The target is a DUF2513 domain-containing protein from Sneathia, or possibly one domain of it.

Target sequence: MILDKDLIRQILLYVEENGNDKLPVYNIEIDGYTDEEIKYHFKRLLEADIINGEVVGLQGNKIRFNCLTWYGHEYLDSIRDKGLWEKVKRDIEVYGVKSVTLDIIKAYAEKIIKEKLGI

Starting minibinder, 74 residues: HKLLDALKEINKVFMAKELILRLYVEATKQEVKEEESKKKKEEKKEEVKQLKKNAKMGKRQIKIVMKLIKKVEQ

Predicted starting complex, target first:
Amino acid sequence: MILDKDLIRQILLYVEENGNDKLPVYNIEIDGYTDEEIKYHFKRLLEADIINGEVVGLQGNKIRFNCLTWYGHEYLDSIRDKGLWEKVKRDIEVYGVKSVTLDIIKAYAEKIIKEKLGI
Amino acid sequence: HKLLDALKEINKVFMAKELILRLYVEATKQEVKEEESKKKKEEKKEEVKQLKKNAKMGKRQIKIVMKLIKKVEQ
Repeated sequence: MILDKDLIRQILLYVEENGNDKLPVYNIEIDGYTDEEIKYHFKRLLEADIINGEVVGLQGNKIRFNCLTWYGHEYLDSIRDKGLWEKVKRDIEVYGVKSVTLDIIKAYAEKIIKEKLGI
Repeated sequence: HKLLDALKEINKVFMAKELILRLYVEATKQEVKEEESKKKKEEKKEEVKQLKKNAKMGKRQIKIVMKLIKKVEQ
């Protein structure tokens, strides 16, 4: 299954809005995505230490969460701005995941600095 | 403060790309587990190694930019 970048962002926003430290929240429902898609992405987010939660049930077929991890909050802040997020997604779509390398990041940083400083 | 704004935007871009790269690492690891072909499985394992290397470099770059932001804020 291919990672859907918009689903990733929507899952993080869902967890931020609906999570709490006291009681786990079961299931995530997002319009336009199947439970299978949501569960697949949720599992990857757990593995990356982005969400404080787990998969439960007899075959690991149910999800539950409490909140974003500290890393989860920091990363969500980086993708909260829709305009910036769209630029990042376009870069990855055009150049692929392997193009997220040090050299490409440096070129992008130089572009941003020039735009902000007016050179 | 135009320089500080630029550094903060760069940091957000680096973090956004690093997040996606980390998720591709985990997704590719899952593909390794599910792959039945010995040849394709070995190819996917090599891809995981490269993605992890890139993710580690991205994390190092985030730390560098954060240090620059702190120095500029002084």

The target's site is mostly helical, with hydrophobic residues such as Tyr75, Trp85, Val88 and Ile105 alongside charged ones such as Arg44, Glu74 and Lys116. A loop contributes Val97 to Thr101. All structures and outcomes here are predicted by a model, not measured in experiments.

Each round swaps residues in the baseline, the best design so far. Swapped residues belong to the binder, and their contact partners to the target.

## Round 1

Glu26 lies against target Arg44, Glu47 and Ala48, while Leu51 has no steady partner. What follows from Glu26 to Asp and Leu51 to Val?

Result: The variant is a far poorer predicted binder. It cannot be placed reliably on the target, so contacts offer no explanation.

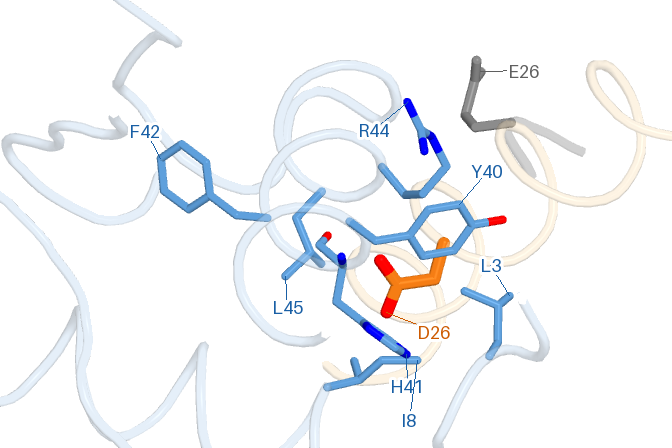
Glu26 to Asp, overlaid on the earlier pose near target Tyr40 and Arg44, with the old side chain gray, the new orange and the target blue. In every panel, a dashed line is a polar contact in that particular model; the description keeps to bonds found in a majority of the models.

## Round 2

Gln30, like Glu26, touches target Arg44. How do Glu26 to His and Gln30 to Lys fare?

Result: They make a poorer predicted binder. His26 hydrogen-bonds to the target's Glu47 backbone, and Lys30 meets Tyr40. Both leave Arg44, which may prefer an acidic neighbor.

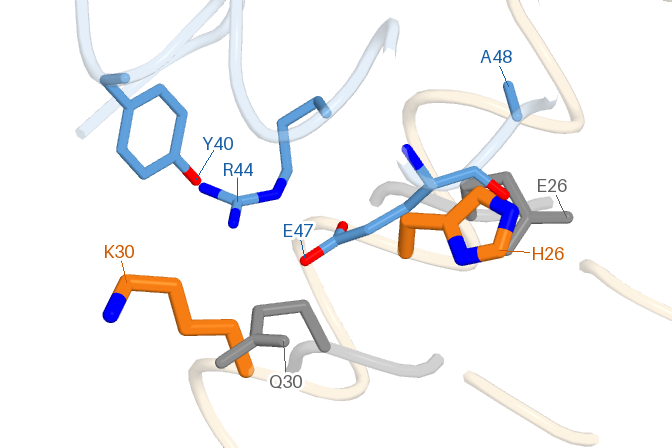
Glu26 to His and Gln30 to Lys, with target Tyr40, Arg44 and Glu47.

## Round 3

Glu9 forms a salt bridge with target Lys116; Ala16 touches Val88 and hydrogen-bonds through its backbone to Ser78. What do Glu9 to Lys and Ala16 to Lys do?

Result: This is a far poorer predicted binder, with no dependable pose. Charge reversal at 9 or crowding at 16 could be responsible.

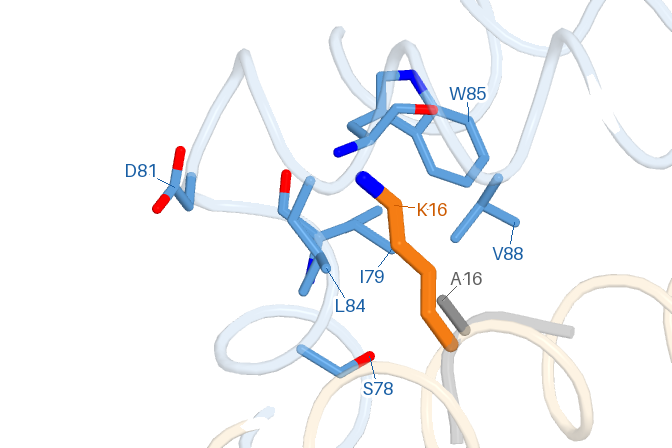
Ala16 to Lys, overlaid on the earlier pose near target Ser78, Trp85 and Val88.

## Round 4

Tyr24 rests on target Leu3 and Val97, and Gln61 grazes Leu102. What about Tyr24 to Glu with Gln61 to Ile?

Result: A better predicted binder emerges and becomes the baseline. Glu24 keeps both partners and Ile61 meets Ile105, although binder Lys17 loses its salt bridge to Asp91. Added hydrophobic contact may help, as may an acid near target Lys5.

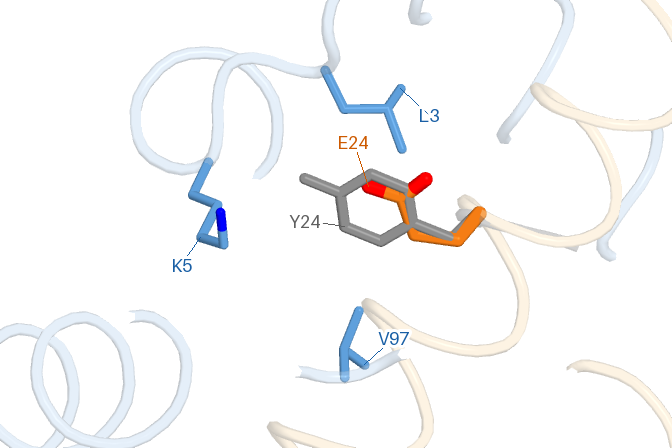
Tyr24 to Glu, with target Leu3, Lys5 and Val97.

## Round 5

Asp5 brushes target Lys116, while Asn54 hydrogen-bonds to the Lys98 backbone and touches Val100. How do Asp5 to Trp and Asn54 to Lys compare?

Result: The pair gives a far poorer predicted binder whose placement is uncertain. Tryptophan's bulk or repulsion from target Lys98 might contribute.

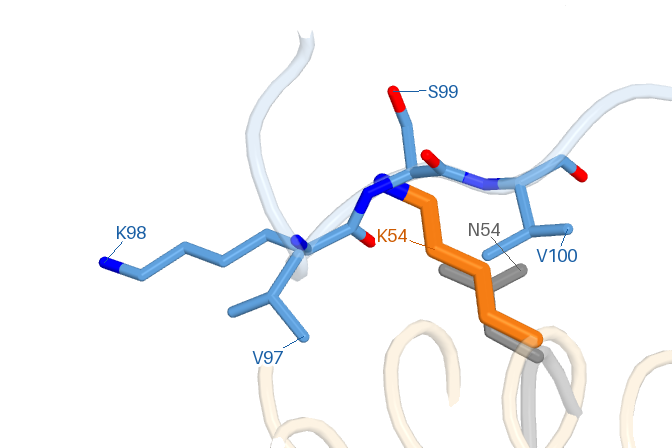
Asn54 to Lys, overlaid on the earlier pose near target Lys98 and Val100.

## Round 6

Lys17 touches target Ile92, and Met66 has no lasting contact. What comes of Lys17 to Ile and Met66 to Arg?

Result: The design is a better predicted binder, and both swaps carry forward. Ile17 contacts Ile92 and Tyr108, while Arg66 forms a salt bridge with Glu74. Each appears to match its surroundings, so neither gets sole credit.

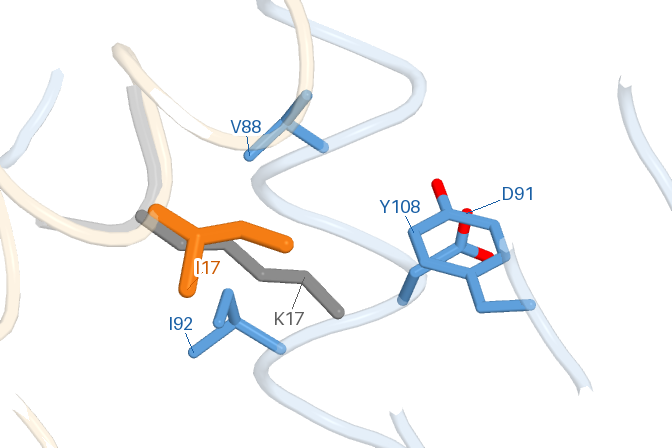
Lys17 to Ile, with target Ile92 and Tyr108.

## Round 7

Arg22 hydrogen-bonds to target Tyr75 and the Ala48 backbone; Gln50 skims Lys98. What happens with Arg22 to Lys and Gln50 to Glu?

Result: Predicted binding is about the same, and the baseline stays. Lys22 touches Ala48 and Tyr75 without those bonds, suggesting they are dispensable. Glu50 has no steady partner.

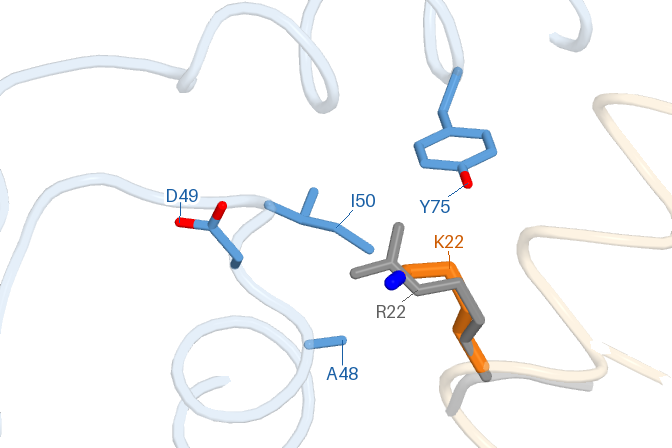
Arg22 to Lys, with target Ala48 and Tyr75.

## Round 8

Lys12 lies against target Ser78 and Leu84, and Leu19 against Ile50 and Tyr75. Where do Lys12 to Met and Leu19 to His lead?

Result: They yield a far poorer predicted binder. Met12 loses Leu84, and His19 gives up Ile50 while hydrogen-bonding to Tyr71. A polar ring may be ill suited to this hydrophobic patch.

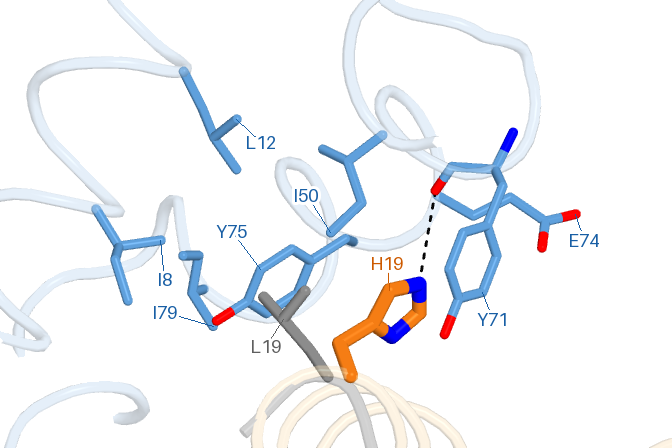
Leu19 to His, with target Ile50, Tyr71 and Tyr75.

## Round 9

Binder Leu3 grazes target Leu117, and binder Glu47 forms a salt bridge with Lys98. What follows from Leu3 to Gln and Glu47 to Gln?

Result: The variant is a comparable predicted binder and is not kept. Both contacts disappear, so neither seems essential.

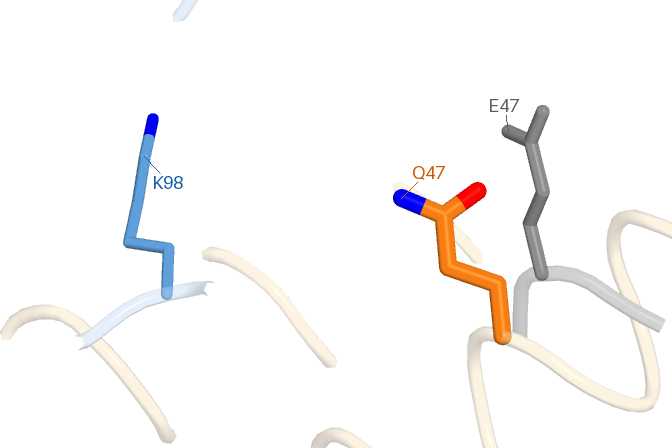
Binder Glu47 to Gln, with target Lys98.

## Round 10

Lys2 touches target Leu117, while Ile20 sits among Lys5, Trp85 and Ile92. How do Lys2 to Val and Ile20 to Gln fare?

Result: A far poorer predicted binder results. Val2 adds Lys116, but Gln20 trades Trp85 and Ile92 for Val97. An amide probably substitutes badly for isoleucine among these nonpolar groups.

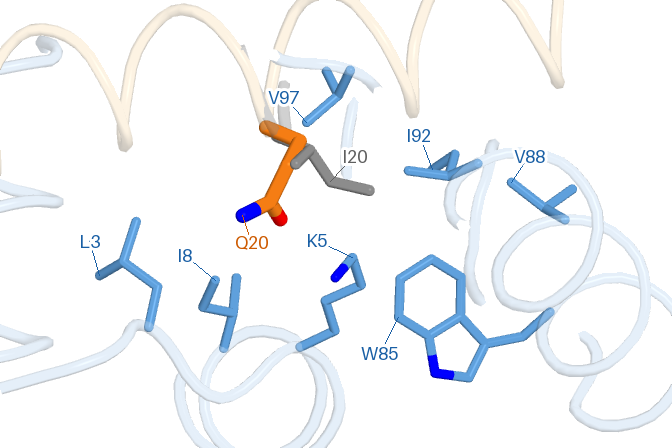
Ile20 to Gln, with target Lys5, Trp85, Ile92 and Val97.

## Round 11

Phe14 covers target Ile105, Tyr108 and Ala109, and Ala27 touches target Leu3. What do Phe14 to Arg and Ala27 to Leu do?

Result: Together they make a far poorer predicted binder. Leu27 adds Tyr40, but Arg14 retains only Ile105. Lost aromatic packing is a plausible cause, though bulk at 27 may also matter.

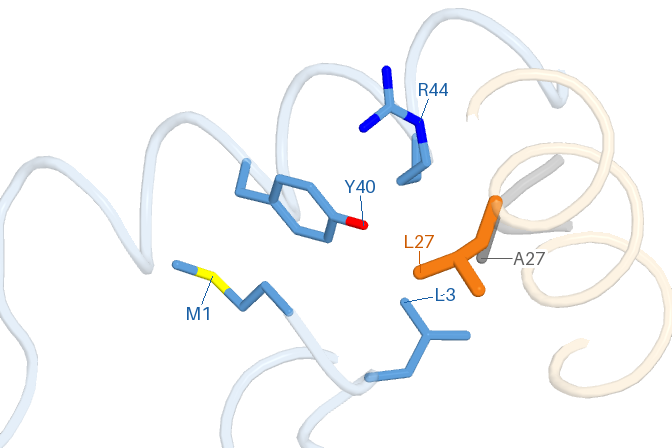
Ala27 to Leu, with target Leu3 and Tyr40.

## Round 12

Asn54 hydrogen-bonds to the target's Lys98 backbone, and Met57 contacts Thr101, Leu102 and Ile105. What about Asn54 to Gly with Met57 to Glu?

Result: Predicted binding hardly changes, and the baseline stands. Gly54 loses the bond, while Glu57 keeps Leu102 and Ile105. A new salt bridge from binder Glu31 to Lys98 may compensate.

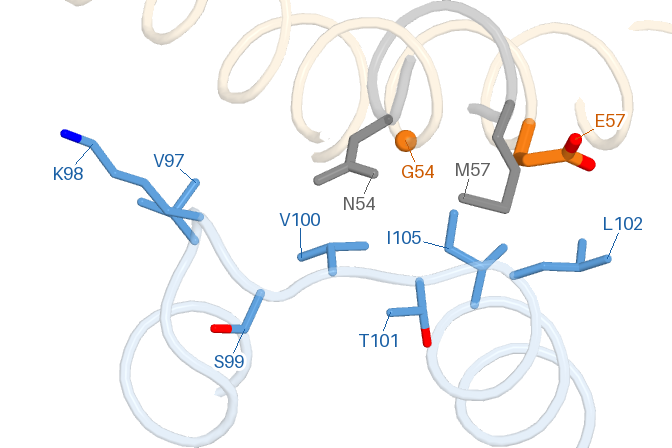
Asn54 to Gly and Met57 to Glu, with target Lys98, Leu102 and Ile105.

## Round 13

His1 has no steady partner, whereas Met57 rests on target Thr101, Leu102 and Ile105. How do His1 to Asn and Met57 to Ile compare?

Result: This is a similar predicted binder, and neither swap is kept. Ile57 only brushes Leu102 and Ile105, suggesting that close packing here adds little.

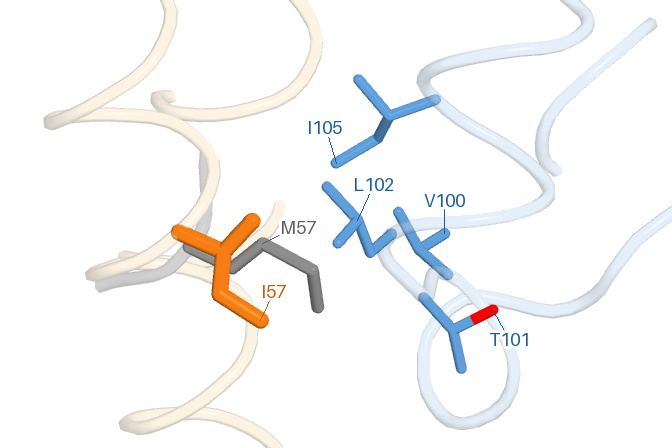
Met57 to Ile, with target Thr101, Leu102 and Ile105.

## Round 14

Val13 nestles among target Leu84, Val88, Tyr108 and Ile112; Leu23 meets Ile8, Arg44 and Leu45. What comes of Val13 to Trp and Leu23 to Glu?

Result: The design is a far poorer predicted binder and lacks a reliable pose. Overfilling one hydrophobic pocket or burying a charge in the other could explain it.

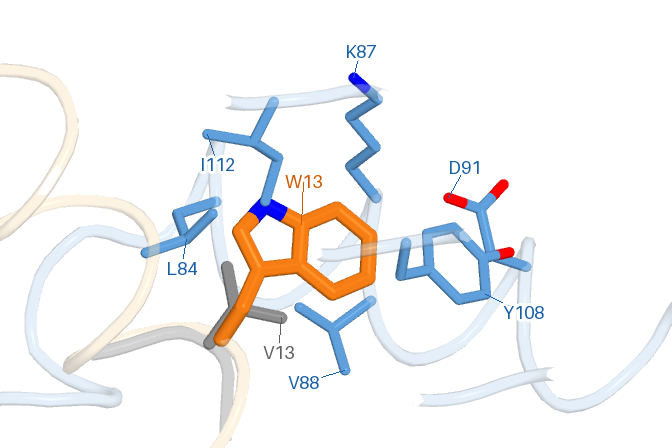
Val13 to Trp, with target Leu84, Val88, Tyr108 and Ile112.

## Round 15

Lys12 contacts target Ser78 and Leu84, and Glu26 contacts target Arg44 and Glu47. What happens with Lys12 to Tyr and Glu26 to Asp?

Result: They give a poorer predicted binder. Tyr12 adds Asp77, and Asp26 gains a salt bridge with Arg44, so the contacts do not readily explain the decline.

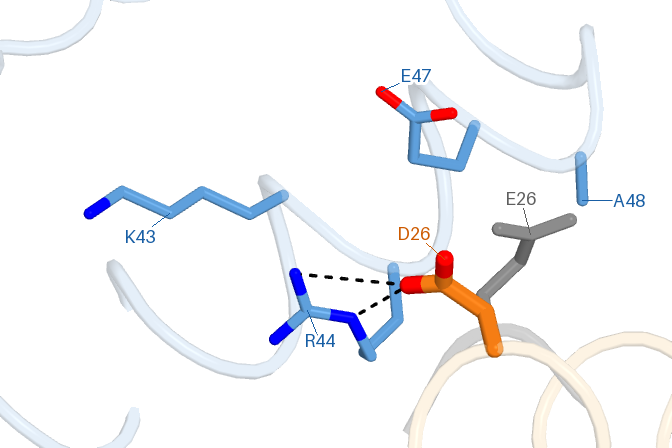
Glu26 to Asp, with target Arg44 and Glu47.

## Round 16

Arg22 hydrogen-bonds to target Ala48 and Tyr75, while Ile61 touches Ile105. Where do Arg22 to Ile and Ile61 to Gln lead?

Result: The variant is a better predicted binder and becomes the baseline. Ile22 rests on Ala48 and Tyr75, and the restored Gln61 on Leu102 and Ile105. Nonpolar packing may suit 22, though the swaps are not tested separately.

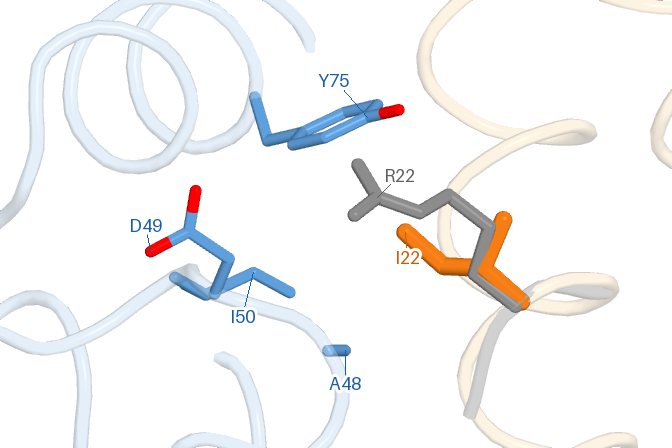
Arg22 to Ile, with target Ala48 and Tyr75.

## Round 17

Leu19 and Ile22 share target Tyr75, and Ile22 also touches Ala48. How do Leu19 to Ile and Ile22 to Trp fare?

Result: This pairing is a far poorer predicted binder. Ile19 adds Ile50 and Trp85, but Trp22 merely grazes Tyr75. The large ring may not fit, or isoleucine's branching may be awkward at 19.

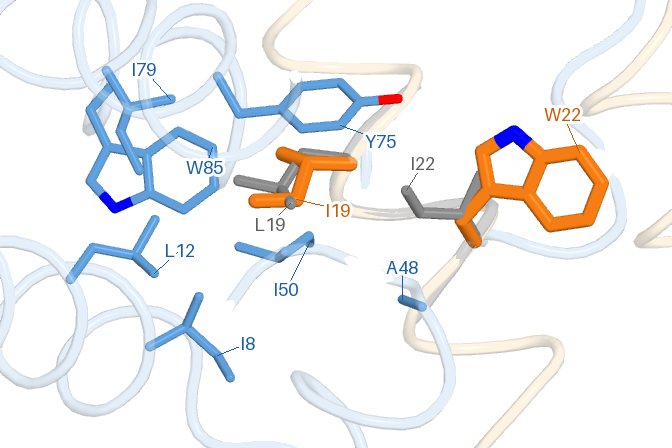
Leu19 to Ile and Ile22 to Trp, with target Ala48, Ile50, Tyr75 and Trp85.

## Round 18

Ile22 sits on target Ala48 and Tyr75; Asn54 hydrogen-bonds to the backbones of Lys98 and Val100. What do Ile22 to Val and Asn54 to His do?

Result: Predicted binding stays roughly level, leaving the baseline in place. Val22 lightly touches Ala48, Ile50 and Tyr75, and His54 keeps the Val100 bond, which may be enough.

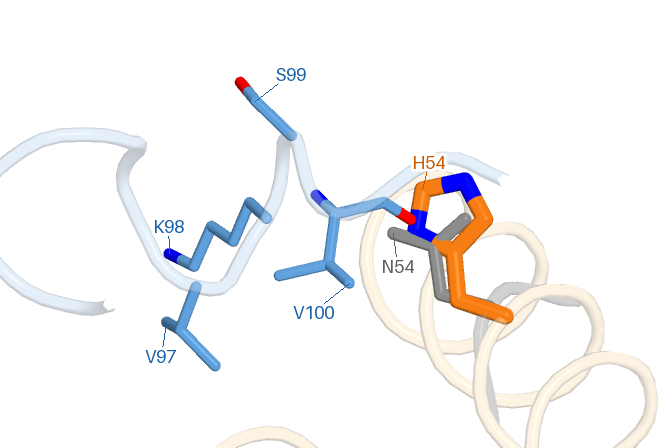
Asn54 to His, with target Lys98 and Val100.

## Round 19

Ala16 faces target Trp85 and Val88, and Leu51 touches Val97 and Lys98. What follows from Ala16 to Trp and Leu51 to Val?

Result: They produce a far poorer predicted binder. Trp16 reaches further, including to Lys5, Ile79 and Ile92, but binder Ile17 and Ile20 lose contacts, and Val51 loses Val97. The ring may wedge the surfaces apart.

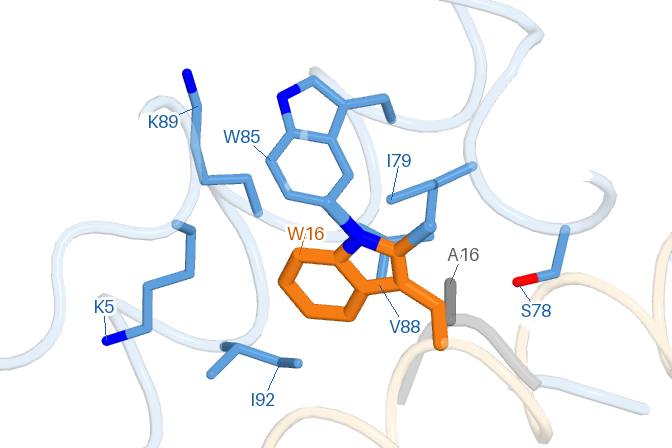
Ala16 to Trp, with target Ile79, Trp85, Val88 and Ile92.

## The best design

The round 16 design is the best overall, a far better predicted binder than the start, with a confidently modelled interface. It carries Lys17 to Ile, Arg22 to Ile, Tyr24 to Glu and Met66 to Arg.

Final sequence: HKLLDALKEINKVFMAIELILILEVEATKQEVKEEESKKKKEEKKEEVKQLKKNAKMGKRQIKIVRKLIKKVEQ

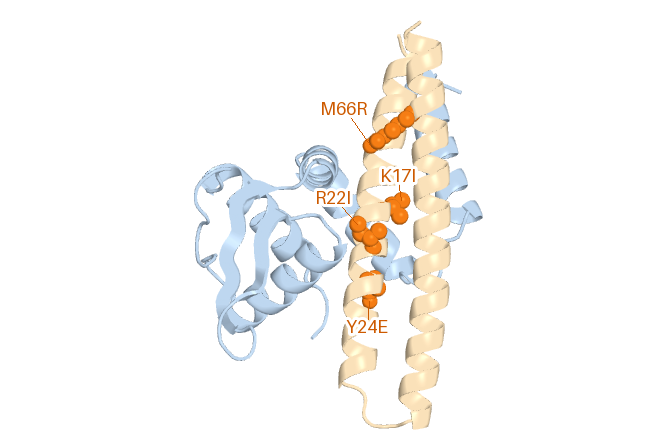
The final complex, with the target pale blue, the binder pale orange and side chains that differ from the start as orange spheres.

## What the target wants

The predictions favor a hydrophobic face on the binder's first helix: Ile10, Val13, Phe14 and Ile17 against the target helix bearing Ile105 to Ile113, small Ala16 and larger Ile20 against Trp85, and medium-sized Leu19, Ile22 and Leu23 around Tyr75, Ala48 and Leu45. Around this face, they favor binder Glu9 near target Lys116, Glu26 near Arg44, Arg66 near Glu74, and glutamate at 24. Binder positions 47 and 57 are more forgiving, and 54 accepts glycine or histidine.

Because the swaps come in pairs, single-position preferences remain inferences. With that caution, the predictions disfavor tryptophan at binder positions 13, 16 and 22, polar or charged groups at 14, 16, 19, 20 and 23, and replacing Glu9 or Glu26.